# Designing a minibinder for mycothiol S-conjugate amidase

The binder covers a surface of mycothiol S-conjugate amidase, from Bacillota, made mostly of loops, where exposed backbone lies among charged and hydrophobic side chains. All structures here are modelled, so every effect on binding is a prediction rather than a measurement.

Target sequence, possibly a single domain: MEKHIMVFGAHALDAELMGGPVLAKFCKRGYQGTIVHLTRGERGNPKKPPEVYGKQIEEEMVRVAQGLGAQAVWMGYPAGSLPPLEQIALDICKLIREKKPTVVITHWRGSLHPRHVLTHDAVVEGIRLAADGKIETGSKAYKVPHLYFGENCEDLNGFIPQVYIDIEDTFEEWFAALRNYELFRGGILSVPYEDYYRTMAKIRGIEVGLKLCRAFMVAPHVQDSLDE

Starting binder, 86 residues: GLVAAVAKGADAARGSDDPEKKKVFKKALADYLGVVSDDKELKNVLKMLVKKLGKERTLEFIREAIDEFGVDPRFDQVLFVFRKVR

Modelled complex:
Amino acid sequence: MEKHIMVFGAHALDAELMGGPVLAKFCKRGYQGTIVHLTRGERGNPKKPPEVYGKQIEEEMVRVAQGLGAQAVWMGYPAGSLPPLEQIALDICKLIREKKPTVVITHWRGSLHPRHVLTHDAVVEGIRLAADGKIETGSKAYKVPHLYFGENCEDLNGFIPQVYIDIEDTFEEWFAALRNYELFRGGILSVPYEDYYRTMAKIRGIEVGLKLCRAFMVAPHVQDSLDE
Amino acid sequence: GLVAAVAKGADAARGSDDPEKKKVFKKALADYLGVVSDDKELKNVLKMLVKKLGKERTLEFIREAIDEFGVDPRFDQVLFVFRKVR
Repeated sequence: MEKHIMVFGAHALDAELMGGPVLAKFCKRGYQGTIVHLTRGERGNPKKPPEVYGKQIEEEMVRVAQGLGAQAVWMGYPAGSLPPLEQIALDICKLIREKKPTVVITHWRGSLHPRHVLTHDAVVEGIRLAADGKIETGSKAYKVPHLYFGENCEDLNGFIPQVYIDIEDTFEEWFAALRNYELFRGGILSVPYEDYYRTMAKIRGIEVGLKLCRAFMVAPHVQDSLDE
Repeated sequence: GLVAAVAKGADAARGSDDPEKKKVFKKALADYLGVVSDDKELKNVLKMLVKKLGKERTLEFIREAIDEFGVDPRFDQVLFVFRKVR
């Protein structure tokens, strides 16, 4: 069985921004890779109806994933109409038991965006449910060994880098893949995504004597040993 | 319009702890943020809100409006424009 890396984001583009070059690096090493989007983010274009822009994003996310050596999965939730956290967590639990990832990345919880906080909490809970043999899904319980939290421009409150991944070798293919999103190219919002994320990667590289890095926090590996 | 509703809602929410007045304001804010496309207009509205409510309260109402009303506005644009206020 090939090892599997999964990166979860709230909207299309989020996962690829935080973990795309790391995903590409792992896939070059023989990992299977999956980019999971809770929503397409289809309400984020003021010039197109959500049903039109949503279809565009579905095509874009597939091309981005292919460019990173991975596959894209949309959880099927509409932007602005997410189910309760508990349902999202159960759906993530099922996906985790199916894919059996050894590495999961999602948003750091210290985020200005409420949907990034929700995604963090749903992924953390989904991982907990996946490992719990009492949770019946038709698949065996599975414990994710490694969970990391990434930084997007909204996700920086209390973020303290603990892991630095050198991305020099995957940086160009990362940005080439991201340019499949009109949003990333600057055609929709006045946000300088390319300049911002190149600058972030350069700063993180400088901190550890490298050219370009993405940084992560490590989820604590809490065992339930104190009361069992 | 939408801007006038936001301004009225902000005044009502500023002077009261009434949950219904806050909800009306957050709804007006969510409706506006869901359709605004002009950065200069957005900046002017955010400046008006910061004057009425303060910077921290304004951002918290924006976050609550997104969370409560389920509108996924272009938050990154709002954030970058908001940082230019004051």

Each mutant is built on and compared with the parent, the best design so far. Substitutions are always in the binder.

## Mutant 1

Q: What happens with leucine in place of Arg63 and isoleucine for Asp67 in helix 4, plus aspartate for Arg74 and glutamate for Leu79 in helix 5?

A: The modelled interface deteriorates sharply, with no reliable pose. In the parent, Arg63 hydrogen-bonds to the backbone of target Leu112, and Asp67 forms a salt bridge with target Arg115; hydrocarbon side chains can do neither. Charges also replace Leu79, against target Leu112, and reverse Arg74, against target Gly44, Pro46 and Leu189. Any of these could contribute.

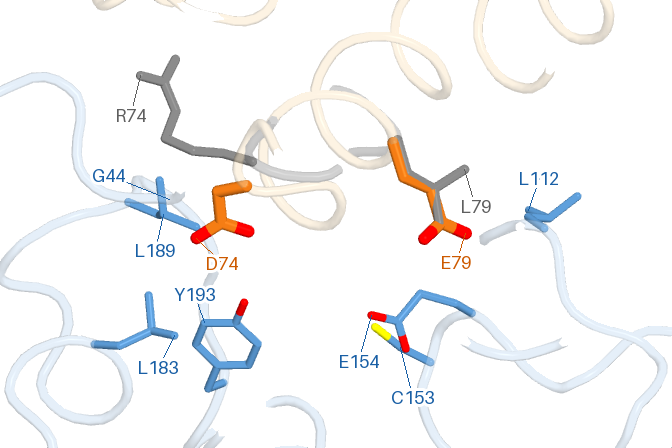
Asp74 and Glu79, laid onto the parent's pose near target Gly44, Leu112 and Leu189, with old side chains gray, new ones orange and target residues blue. The close-ups each come from a single predicted structure, whose polar contacts are dashed; a bond that most other predictions lack is treated as absent in the text.

## Mutant 2

Q: How does aspartate in place of Pro73, in helix 5, fare?

A: Predicted binding is essentially unchanged. Proline makes no steady contact, whereas aspartate hydrogen-bonds to the backbone of target Glu42 and Arg43. The cost of taking a charge out of water may offset those bonds. The parent stays.

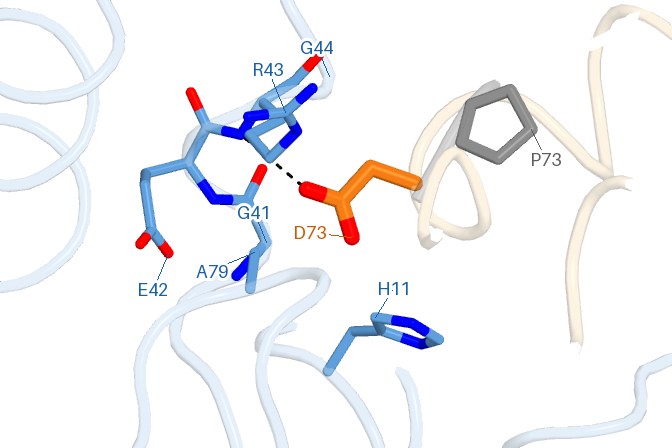
Aspartate in place of Pro73, with target Gly41, Glu42, Arg43 and Gly44.

## Mutant 3

Q: What if aspartate in place of Pro73 comes with aspartate for loop residue Ser37?

A: Computed binding goes up. Position 37 moves from target Pro46 to Lys47, a plausible partner for an acid. Asp73 again bonds to the target backbone and now also to target His11. Since Asp73 alone is neutral, Asp37 appears to make the difference, though it may need its companion. Both are carried forward.

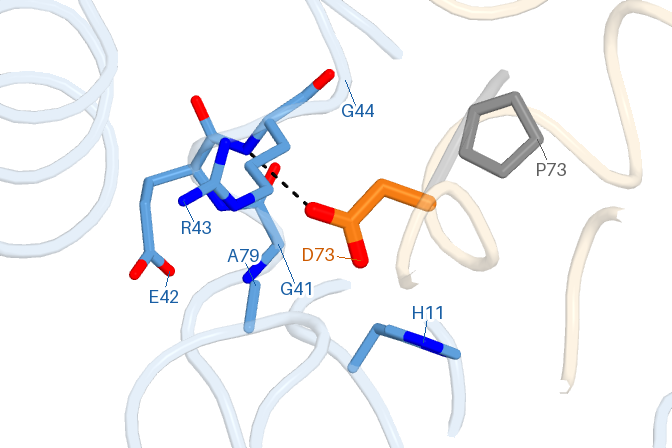
Aspartate in place of Pro73, the old binder laid onto the new pose, with target His11, Glu42 and Arg43.

## Mutant 4

Q: What does isoleucine in place of Asp76, in helix 5, do?

A: The modelled interface holds about level. Aspartate hydrogen-bonds to target Tyr193 but lies near the like charges of target Asp14 and Glu154. Isoleucine gives up both bond and repulsion, perhaps an even trade, and rests against target Cys153 and Glu154. Asp76 stays.

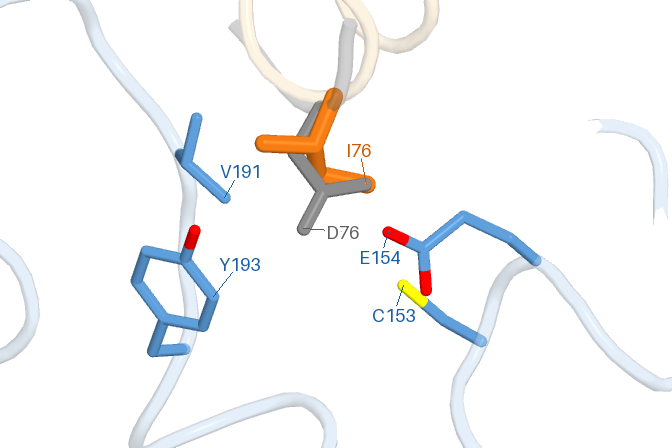
Isoleucine in place of Asp76, with target Cys153, Glu154 and Tyr193.

## Mutant 5

Q: What follows from serine in place of Asp37 and, in helix 5, leucine for Asp73 and tyrosine for both Asp76 and Gln77?

A: These are expected to reduce affinity greatly, and no dependable pose emerges. Both recently added acids are gone, and leucine cannot reproduce Asp73's hydrogen bonds. Two bulky rings may also crowd the site where Gln77 bonds to the backbone of target Gly44.

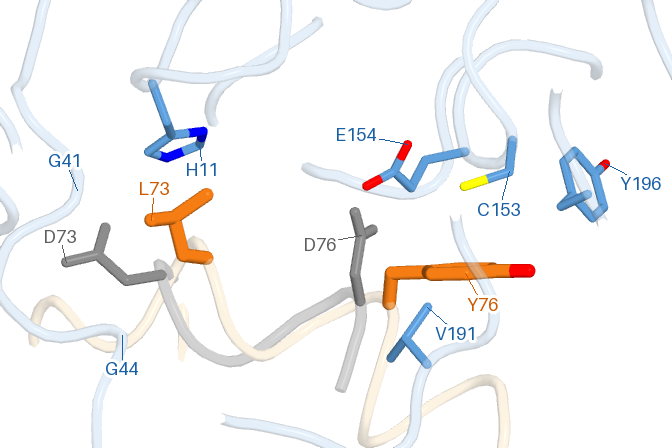
Leu73 and Tyr76, with target His11, Gly41, Gly44 and Glu154.

## Mutant 6

Q: Does threonine in place of Gly70, in a loop, matter?

A: Computed binding hardly moves. Glycine grazes target Arg43 and Gly80, while threonine settles against Gly80, apparently too modest a contact to count. Gly70 stays.

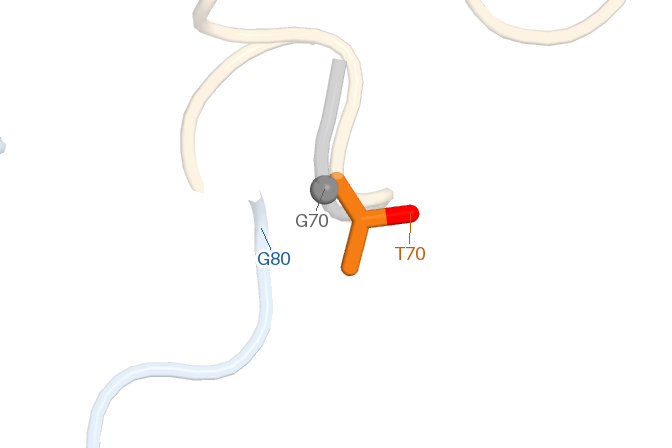
Threonine in place of Gly70, with target Gly80.

## Mutant 7

Q: What about glutamate in place of Asp37 and, in helix 5, leucine for both Phe75 and Phe80 and methionine for Gln77?

A: This mutant comes out far behind in the prediction, without a trustworthy pose. In the parent, Phe75 lies against target Leu112, His113 and Glu154, and Phe80 against target Cys153, Val191, Pro192 and Tyr196. Leucine may cover these patches less well than a broad ring, but the other substitutions could share the blame.

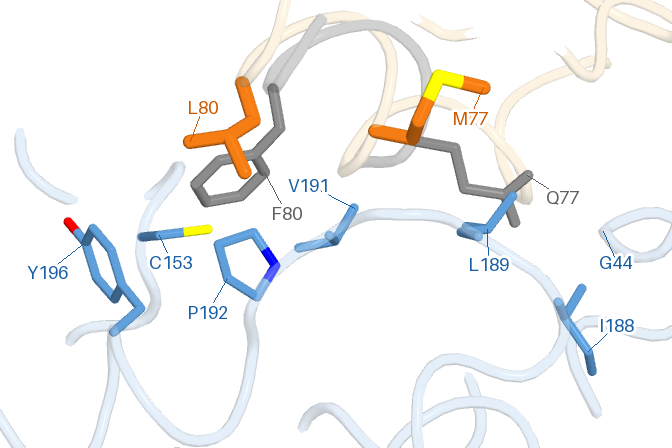
Leu80 and Met77, with target Leu189, Val191, Pro192 and Tyr196.

## Mutant 8

Q: What is the effect of tyrosine in place of Arg83, in helix 5?

A: Predicted binding is improved, and Tyr83 joins the parent. Arginine brushes target Leu112, Cys153 and Tyr196, and tyrosine only Leu112. Meanwhile, binder Asp72 loses a salt bridge to target Arg115, and Asp73 its bond to target His11. The contacts do not explain the gain.

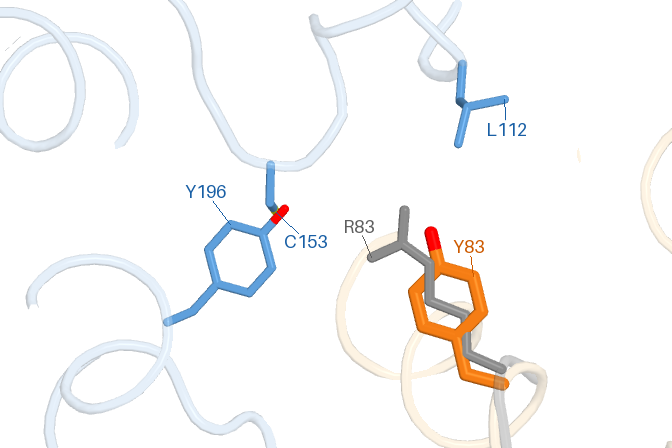
Tyrosine in place of Arg83, with target Leu112, Cys153 and Tyr196.

## Mutant 9

Q: How does the binder take glutamate in place of Ala4 (helix 1) and Asp39 (helix 3), with lysine for Arg74 and tyrosine for Phe80 (helix 5)?

A: Computed binding goes down steeply. Position 4 makes no steady contact, and Lys74 keeps arginine's partners. Glu39 still bonds to target Ser190, but no longer to its backbone. Tyr80 shifts toward Ser190 and loses target Cys153 and Tyr196. Its hydroxyl may suit that largely hydrophobic patch poorly, though no substitution is tested alone.

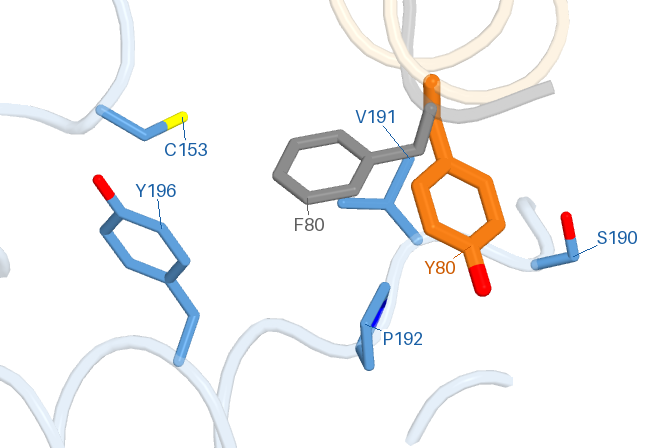
Tyrosine in place of Phe80, with target Cys153, Ser190, Val191, Pro192 and Tyr196.

## Mutant 10

Q: What comes of glutamate in place of loop residues Asp37 and Asp38, asparagine for Arg63 and isoleucine for Leu79?

A: Predicted binding is greatly reduced, and the pose becomes uncertain. The acids keep their charge but lengthen. Asparagine may be too short for Arg63's bond to the backbone of target Leu112, and isoleucine branches differently against that same residue. The cause cannot be singled out.

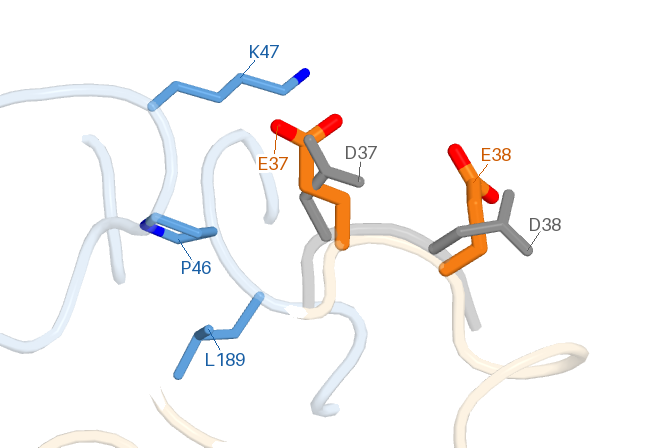
Glu37 and Glu38, with target Pro46, Lys47 and Leu189.

## Mutant 11

Q: And asparagine in place of Asp38, in that loop?

A: Predicted binding stays about the same. Both side chains only skim target Leu189, so the charge here seems to matter little. The parent stays.

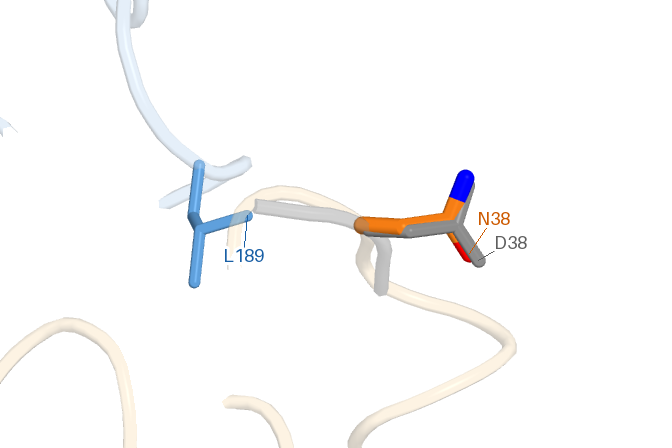
Asparagine in place of Asp38, with target Leu189.

## Mutant 12

Q: What results from glutamate in place of Gln77 and arginine for Tyr83, both in helix 5?

A: The mutant comes out roughly even in the prediction and is not kept. Position 77 trades a backbone hydrogen bond at target Gly44 for bonds at target Ile188 and Leu189. Arg83 remains peripheral, and binder Asp39 loses its bonds to target Ser190. Since Arg83 undoes an earlier gain, Glu77 may be compensating.

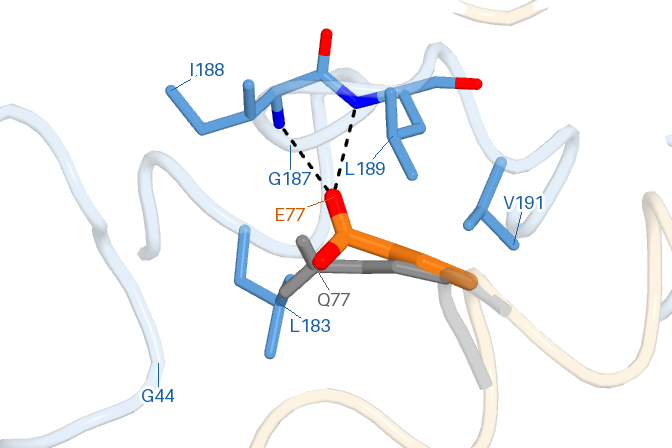
Glutamate in place of Gln77, with target Gly44, Ile188, Leu189 and Val191.

## Mutant 13

Q: How about valine in place of Leu42 in helix 3, with glycine for Asp73, valine for Phe75 and isoleucine for Leu79 in helix 5?

A: The modelled interface deteriorates severely, leaving no credible pose. Leu42 only grazes the target, but glycine removes the side chain that bonds to target Glu42 and Arg43, and both helix 5 contacts with target Leu112 are reshaped. Glycine and beta-branched residues may also weaken the helix.

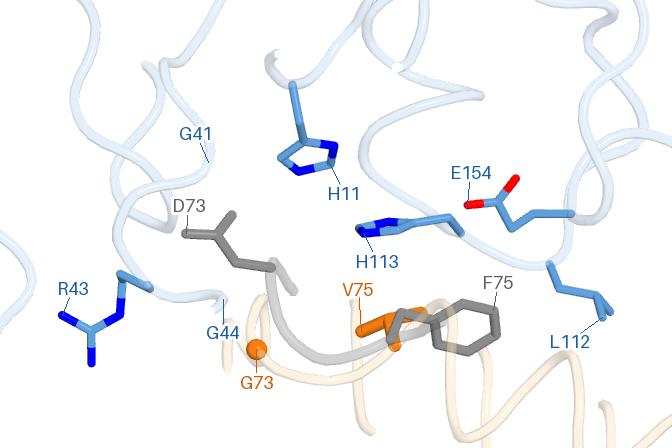
Gly73 and Val75, with target Gly41, Arg43, Leu112 and His113.

## Mutant 14

Q: What happens with tryptophan in place of Val35 (helix 2), alanine for Asp38, and isoleucine for both Phe80 and Tyr83?

A: The combination is expected to reduce affinity substantially. Trp35, like valine, just reaches target Pro46, while Ala38 and Ile83 lose faint contacts. Ile80 keeps only target Val191 from the ring's patch, a plausible but unisolated cause. Binder Gln77 also loses its bond to target Gly44.

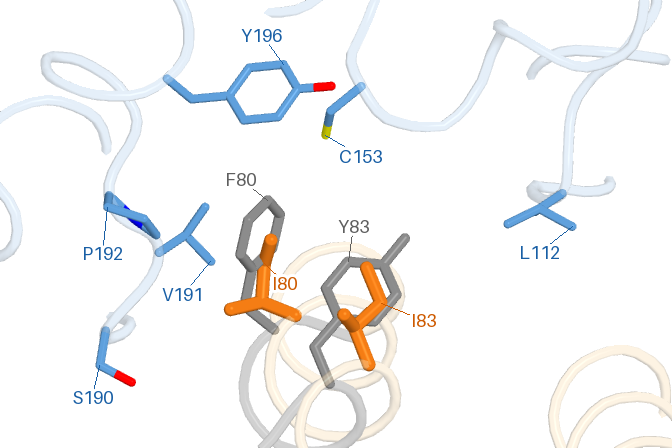
Ile80 and Ile83, with target Leu112, Cys153, Val191, Pro192 and Tyr196.

## Mutant 15

Q: What of isoleucine in place of Gly34 (helix 2), alanine for Val36 (loop), phenylalanine for Asp39 and glutamine for Asp72 (helix 5)?

A: Computed binding falls a long way, with no convincing pose. Positions 34 and 36 are marginal in the parent, but Asp39 hydrogen-bonds to target Ser190, which phenylalanine's side chain cannot do. Asp72 bonds to target His11 and sits against His113 and Arg115, where longer, neutral glutamine may fit poorly.

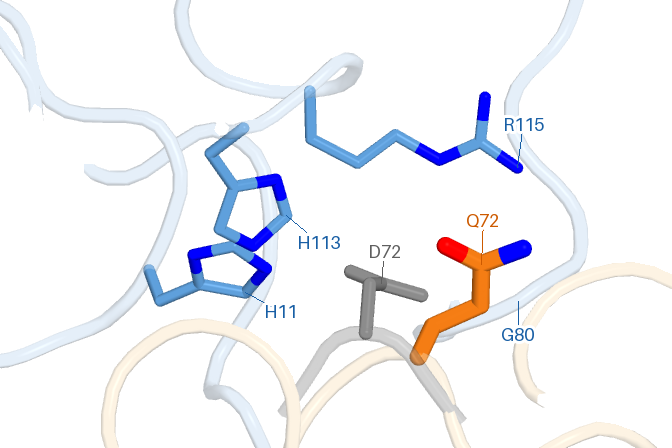
Glutamine in place of Asp72, with target His11, His113 and Arg115.

## Mutant 16

Q: What follows from alanine in place of Val24 and Gly34 (helix 2), tyrosine for Lys43 (helix 3) and glutamate for Gln77?

A: The modelled interface improves, and all four are kept. Glu77 again swaps target Gly44 for the backbone of Ile188 and Leu189, whose amide groups should suit a carboxylate. Positions 24 and 43 make no steady contact, and Ala34, like glycine, skims target Pro46, though it may steady its helix. No substitution earns sole credit.

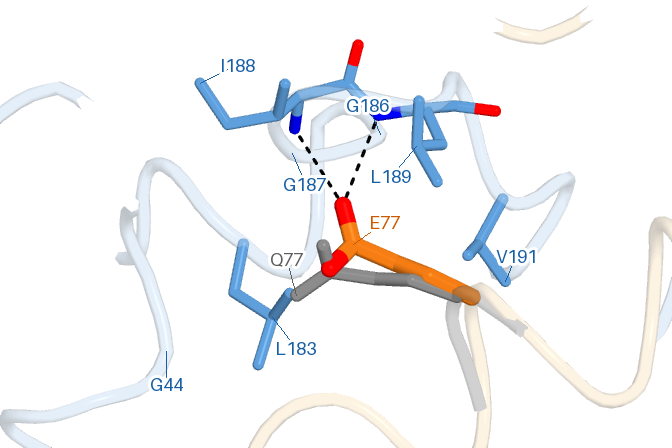
Glutamate in place of Gln77, with target Gly44, Ile188, Leu189 and Val191.

## What this target wants

Mutant 16 is the best design overall, far ahead of the start in the prediction and with a confidently modelled interface.

Final sequence: GLVAAVAKGADAARGSDDPEKKKAFKKALADYLAVVDDDKELYNVLKMLVKKLGKERTLEFIREAIDEFGVDDRFDEVLFVFYKVR

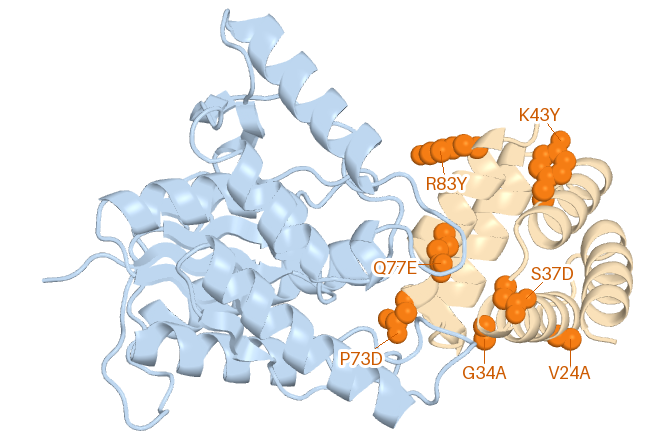
The final complex, with the target pale blue, the binder pale orange and side chains that differ from the start as orange spheres.

Binder helix 5 carries most of the interface. The predictions favor phenylalanine at 75 and 80, leucine at 79 against target Leu112, and aspartate at 72 beside target His11 and Arg115. Asp73 and Glu77 bond to the backbone of target loops, and Arg74 lies against target Pro46. In helix 4, Arg63 reaches the backbone of target Leu112, Ile66 meets target Pro114, and Asp67 pairs with target Arg115.

At the edges, the predictions favor Asp37 near target Lys47 and, for unclear reasons, Tyr83. Binder positions 38, 70 and 76 tolerate the single substitutions tried.

The predictions argue against shrinking the phenylalanines, adding a hydroxyl at 80, or replacing several hydrogen-bonding residues with hydrophobic ones. Every large loss comes from combined substitutions, so these warnings are firmer for the combinations than for any one position.